The target is Guanine nucleotide-releasing factor 2 (C3G) from Drosophila melanogaster.

Target sequence: KSLEIAEQMTLLDAELFTKIEIPEVLLFAKDQCEEKSPNLNKFTEHFNKMSYWARSKILRLQDAKEREKHVNKFIKIMKHLRKMNNYNSYLALLSALDSGPIRRLEWQKGITEEVRSFCALIDSSSSFRAYRQALAETNPPCIPYIGLILQDLTFVHVGNQDYLSKGVINFSKRWQQYNIIDNMKRFKKCAYPFRRNERIIRFFDNFKDFMGEEEMWQISEKIKPR

Starting minibinder: SPEIQDALERLRQAIDKLEEALRELSKDPNDEAIYLLKWAIEILDQAIQRLQNGDPEAIRLLKLALEWIEIALEFDPNDERIKKLADELERIADELSRILKQ

Backbone model:
């Protein structure tokens, strides 16, 4: 069941990821204008909705044992997502488990250790070295973490002049942009071989009724005061 | 080399045609495709300079220009002139790859 859920999350992510046009990504990295990147917006919005849905699902449960049961189910799903190279949904769920309102709750040592282990993959120290090494070893199909693609393109744009001097093009800038885009294009072209389950897909495509940040903190503080 | 001189002339003709296509798109509300085409033209100019000096990097620059043209086409896919020019540039890149590989 956790495997089927991971497969369907991945099919939906792949559908949204494939619709992203390359100019949208370049434009967003240049000026962060959401009006010119509608498909990218849908993809990043889905990432955020998934993360907030997971947080809400856990926090609505008043019984601590039920909360642990659901966290363990999310961990199983995340292990499947990692094996099928869906880094984007993996990180969406990880961001939920590592969020302040969730992380501060007292969890079994085993759960705390697994979440810490998962966080090692996306550790931002050394410019996400662990993630970049994992991605470099990854063969398609894959859904990469879109946030890092956007960050890399933004850094290339801001940190490099278009020209080194009058009439001399900065080819290093253009090569860096191309390499990032080329890698994204490679992953956009490769399909996952999973069979679609419309009931599950519609559930994830219609995330609704999740808590706001202040409500999550209030509930978290009721569960564990201070 | 007569083969390299032929390639240089064809590249110059392709650049002229790209600039003509760009002028017709000048009032296009889609400024991003225009930027990508301008990048490609600049890369092609540098490819010509490198080719004149026998620099094999010219082939990589030509292929880079082709990739940026293809990206611009994804934004405005119905421009047959640019599609035909991309095909011509690909043929030139293939020919140069054979010549310079020797």
């Amino acid at each position: 069941k956790s495997l089927e859920i991971a497969e369907q999350m991945t099919l939906l992510d792949a559908e949204l990821f494939t619709k992203i046009e390359i100019p949208e990504v370049l434009l967003f990295a240049k000026d962060q204008c959401e009006e010119k990147s509608p498909n990218l917006n849908k993809f990043t919005e889905h990432f955020n909705k998934m993360s907030y849905w997971a947080r809400s699902k856990i926090l609505r449960l008043q019984d601590a044992k039920e909360r642990e049961k659901h966290v363990n189910k999310f961990i199983k799903i995340m292990k499947h997502l990692r094996k099928m190279n869906n880094y984007n949904s993996y990180l969406a769920l990880l961001s939920a488990l590592d969020s302040g309102p969730i992380r501060r709750l007292e969890w079994q040592k085993g759960i705390t250790e697994e979440v810490r282990s998962f966080c090692a993959l996306i550790d931002s120290s050394s410019s996400f070295r662990a993630y970049r090494q994992a991605l470099a070893e990854t063969n398609p199909p894959c859904i990469p973490y879109i946030g890092l693609i956007l960050q890399d393109l933004t850094f290339v744009h801001v940190g490099n002049q278009d020209y080194l001097s009058k009439g001399v093009i900065n080819f290093s800038k253009r090569w860096q942009q191309y390499n990032i885009i080329d890698n994204m294009k490679r992953f956009k072209k490769c399909a996952y071989p999973f069979r679609r389950n419309e009931r599950i897909i519609r559930f994830f495509d219609n995330f609704k009724d999740f808590m706001g940040e202040e409500e999550m903190w209030q509930i978290s503080e009721k569960i564990k005061p201070r | 080399s007569p083969e390299i001189q032929d390639a240089l002339e064809r590249l110059r003709q392709a650049i002229d045609k790209l600039e003509e296509a760009l002028r017709e798109l000048s009032k296009d509300p889609n400024d991003e495709a225009i930027y990508l085409l301008k990048w490609a033209i600049e890369i092609l100019d540098q490819a010509i300079q490198r080719l004149q000096n026998g620099d094999p990097e010219a082939i990589r620059l030509l292929k880079l220009a082709l990739e940026w043209i293809e990206i611009a086409l994804e934004f405005d896919p119905n421009d047959e002139r640019i599609k035909k020019l991309a095909d011509e540039l690909e043929r030139i890149a293939d020919e140069l790859s054979r010549i310079l590989k020797q």

All structures and binding effects described here are computed predictions, not measurements.

## Trial 1: Three positions together

Problem: What happens with W39→Q and Q46→M in the binder's second helix, plus E57→D in its third?

Solution: The predicted effect is neutral. Neither this variant nor the start docks convincingly, so there are no reliable contacts to compare. The start remains the current lead.

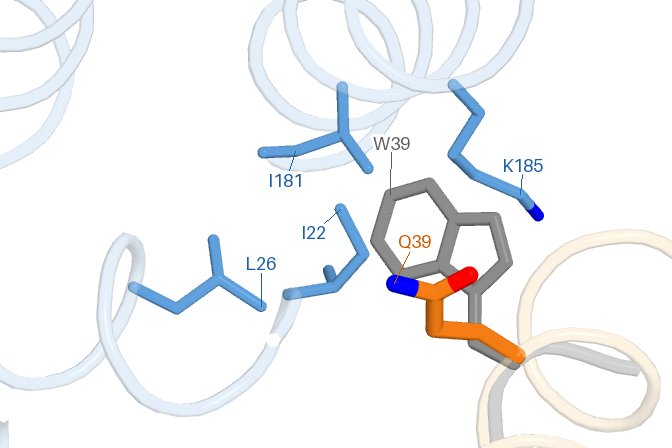
W39→Q with the old binder overlaid on the new pose, showing the old side chain in gray, the new one in orange and target I22, L26, I181 and K185 in blue. Dashes in these pictures mark polar contacts in a single prediction; some don't hold up in repeat predictions, and the text doesn't count them.

## Trial 2: Leucine to methionine

Problem: Does L36→M, a more flexible hydrophobic side chain in the binder's second helix, change anything?

Solution: It is expected to make no difference. The binder's placement stays uncertain, and the mutation is dropped.

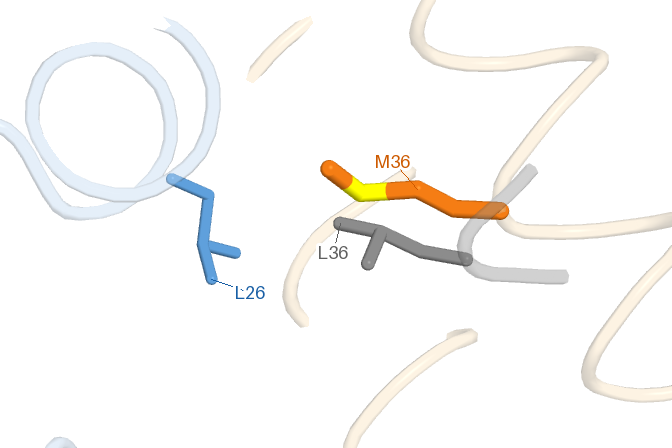
L36→M with target L26.

## Trial 3: A smaller aromatic

Problem: How does the binder fare with W39→F, which trades an indole for a phenyl ring?

Solution: The prediction is just as poor, again without a dependable binding mode. Even so, this variant becomes the current lead, and F39 is carried forward.

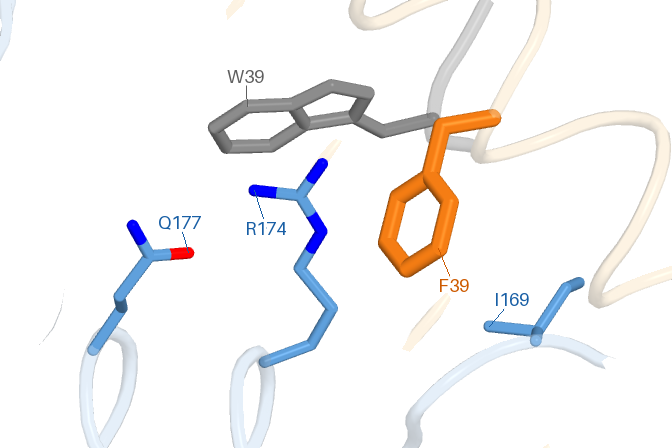
W39→F with target I169, R174 and Q177.

## Trial 4: Ring to amide

Problem: What if that same binder position turns polar through F39→Q?

Solution: No change is predicted. With neither version reliably docked, the comparison says little about this position. F39 stays.

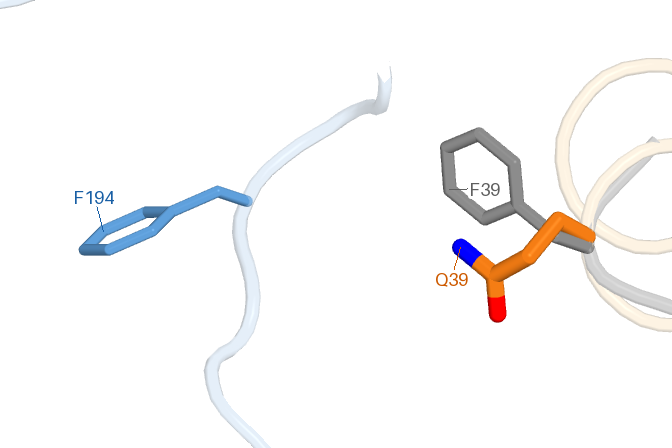
F39→Q with target F194, the old binder overlaid on the new pose.

## Trial 5: Tyrosine to glutamate

Problem: Y35→E puts an acid in the binder's second helix. What follows?

Solution: The mutation is expected to help, and it joins the current lead. The binder now takes up a credible position, with E35 hydrogen bonding to target Y163. That bond may help fix the orientation, despite an unfavorable approach to the negatively charged target D162. The earlier placement is too uncertain to reveal what binder Y35 does.

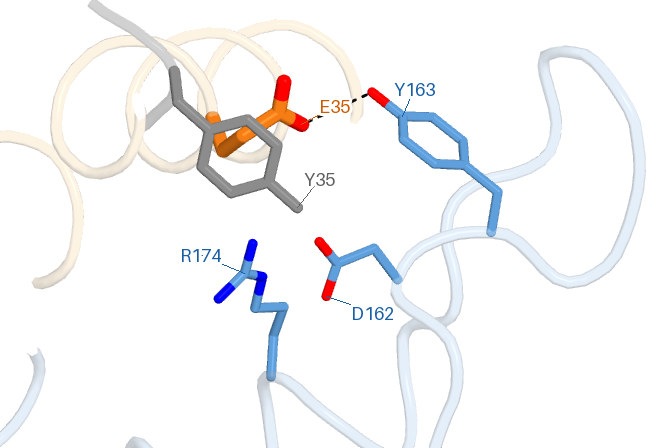
Y35→E with target D162, Y163 and R174.

## Trial 6: A longer acid

Problem: Does lengthening a side chain in the binder's first helix with D16→E matter?

Solution: The predicted effect is negligible. Neither acid contacts the target consistently. Elsewhere, gains such as a salt bridge from binder E35 to target K30 come with lost packing on target F171 and Y178, and these shifts may cancel. D16 stays.

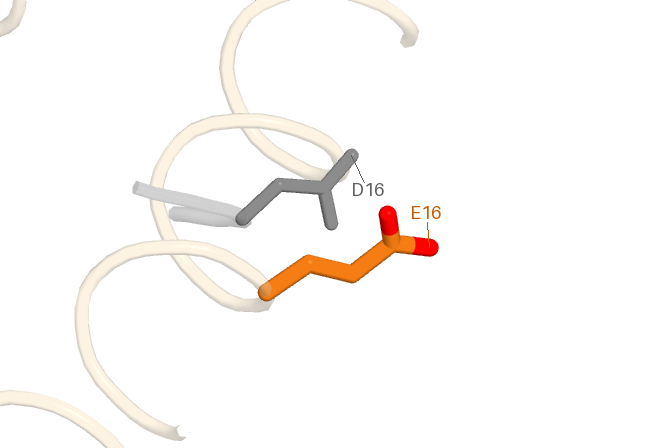
D16→E, with no target residue near enough to draw.

## Trial 7: Smaller hydrophobic side chains

Problem: What comes of combining F39→L in the binder's second helix with L64→V in its third?

Solution: The pair is expected to hurt and is discarded. In the current lead, F39 rests against target I169, F171 and R174, while L64 meets target W175 and Y178. The variant no longer docks reliably. Smaller side chains probably cover this largely hydrophobic surface less well, though neither mutation can be blamed individually.

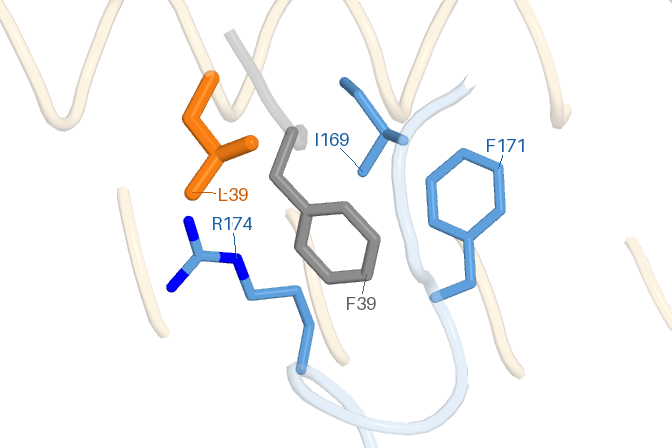
F39→L with target I169, F171 and R174.

## Trial 8: Methionine in a new setting

Problem: With F39 and E35 now in the binder, what does L36→M do?

Solution: Little change is predicted overall. Binder L36 only grazes target R174, which suggests a minor role. The methionine variant's placement is uncertain, however, so its contacts cannot explain the result. L36 is retained.

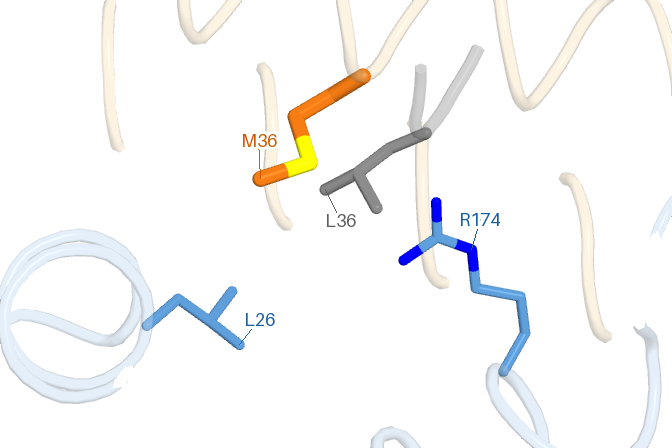
L36→M with target L26 and R174.

## Trial 9: Glutamate to leucine

Problem: E67→L removes a charge from the binder's third helix. What is the effect?

Solution: The predicted effect is roughly neutral. Binder E67 lies against target Y178 and forms a salt bridge with target K185. Leucine gives up the bridge but touches both residues, and binder W68 and I71 gain contact with target L26 while some other packing is lost. Nonpolar contact may compensate for the missing charge pair. The current lead keeps E67.

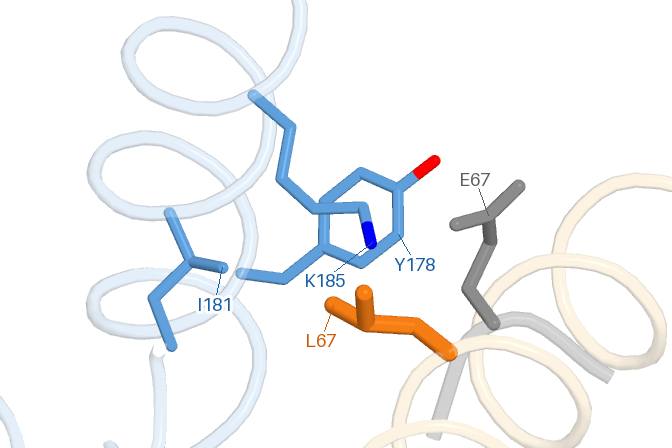
E67→L with target Y178, I181 and K185.

## Trial 10: A charge reversal

Problem: How does the binder respond to E20→K in its first helix?

Solution: The predicted effect is positive, and K20 enters the current lead. Neither side chain has a lasting contact with the target, so no direct interaction explains the gain. Elsewhere, binder E35 no longer sits close to target D162, and binder E74 loses contact with target I22. Reduced repulsion between E35 and D162 could contribute, but the link is indirect.

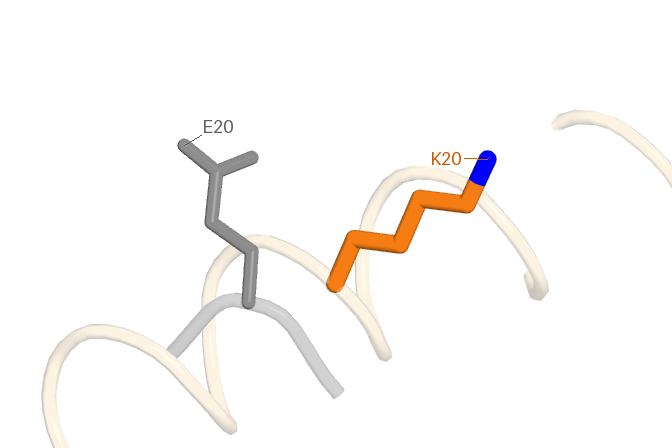
E20→K with the old binder overlaid on the new pose and no target residue near enough to draw.

## Trial 11: Lysine to tyrosine

Problem: What does adding a ring to the binder's third helix through K63→Y do?

Solution: This mutation is expected to hurt, so K63 stays. The lysine only brushes target Y178, and the tyrosine finds no stable partner. Among other shifts, binder E67 loses its salt bridge to target K185, and binder E35 approaches target D162 again. The cost may lie in these changes across the interface.

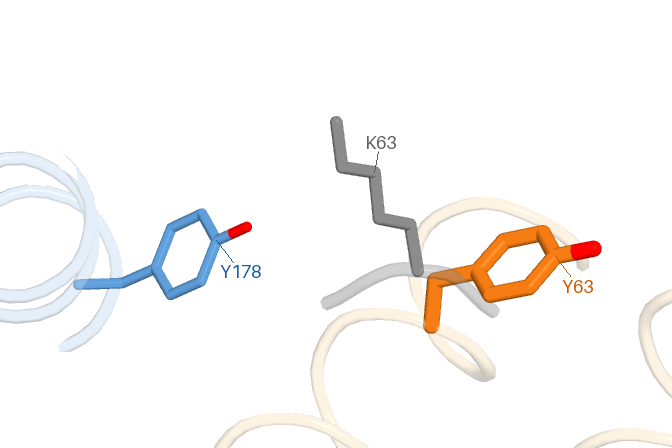
K63→Y with target Y178.

## Trial 12: A lysine and a tryptophan

Problem: Suppose A7→K in the binder's first helix accompanies F39→W in its second. What results?

Solution: The prediction hardly moves, and neither mutation is kept. Binder position 7 makes no consistent target contact either way. W39 retains target I169 and R174, exchanges target F171 for D162 and Y163, and hydrogen bonds to Y163. The larger ring seems tolerated here, with no evident advantage for the pair.

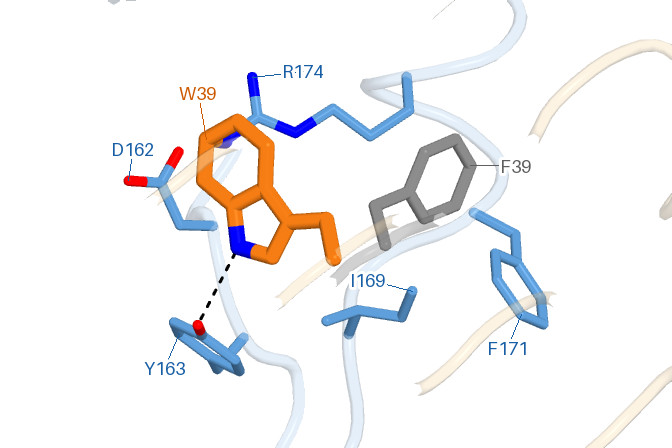
F39→W with target D162, Y163, I169, F171 and R174.

## Trial 13: Neighboring rings

Problem: F39→W and I43→F add bulk one turn apart on the binder's second helix. How do they fare?

Solution: Together they are expected neither to help nor to hurt appreciably. W39 again keeps target I169 and R174 but loses F171. Binder F43 touches target F171, as isoleucine does, and also reaches R174. The bulk appears to redistribute packing without improving it, and the current lead is unchanged.

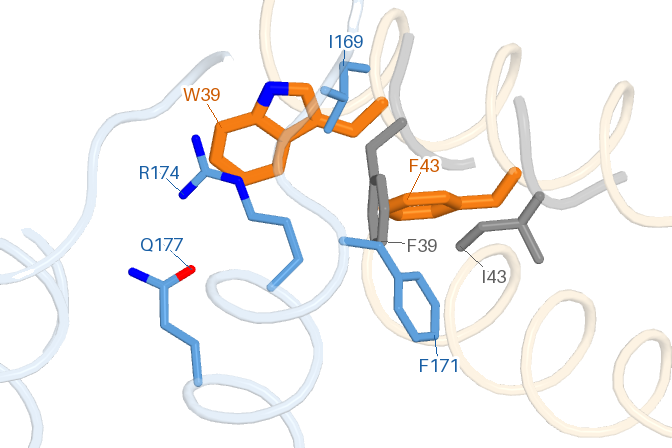
F39→W and I43→F with target I169, F171, R174 and Q177.

## Trial 14: Aspartate and asparagine

Problem: What happens when the binder's third helix takes both W68→D and E70→N?

Solution: The predicted effect is strongly negative, and both are rejected. In the current lead, W68 lies across target R174, Q177 and Y178, while E70 forms a salt bridge with target K185. The variant has no trustworthy docking position. Aspartate lacks the indole's broad surface and asparagine lacks glutamate's charge, so either loss, or both, could be responsible.

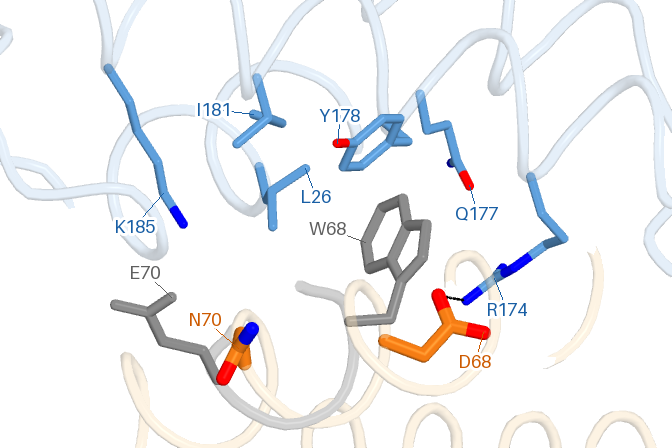
W68→D and E70→N with target L26, R174, Q177, Y178, I181 and K185.

## What this target wants

The best design overall carries E20→K, Y35→E and W39→F: SPEIQDALERLRQAIDKLEKALRELSKDPNDEAIELLKFAIEILDQAIQRLQNGDPEAIRLLKLALEWIEIALEFDPNDERIKKLADELERIADELSRILKQ

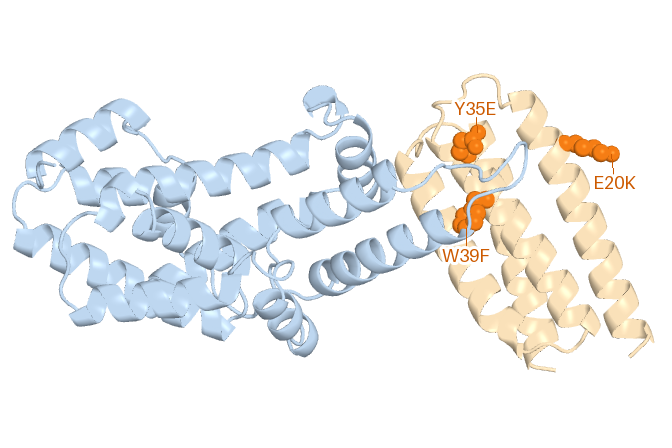
The whole final complex, with the target in pale blue, the binder in pale orange and side chains that differ from the start as orange spheres.

This design is predicted to be far better than the start, although its modelled interface remains weak.

The predictions favor substantial hydrophobic side chains against the target surface from I169 to Y178: an aromatic at binder position 39, leucine at 64 and tryptophan at 68. The evidence for these comes from modelled contacts and paired mutations. Binder I43 adds packing on target F171, while binder I71 and F75 extend the interface to target I22, P23, L26, L27 and I181.

Around this patch, the predictions favor glutamate at binder position 35, hydrogen bonded to target Y163, and lysine at 20, away from direct contact. Binder E32 pairs with target K30, and binder E67 and E70 with target K185, though leucine serves about as well at 67.

The models argue against shrinking binder positions 39 and 64 together, combining W68→D with E70→N, or placing tyrosine at 63. Extra bulk at 39 and 43 brings no expected gain, and keeping binder acids clear of target D162 may help.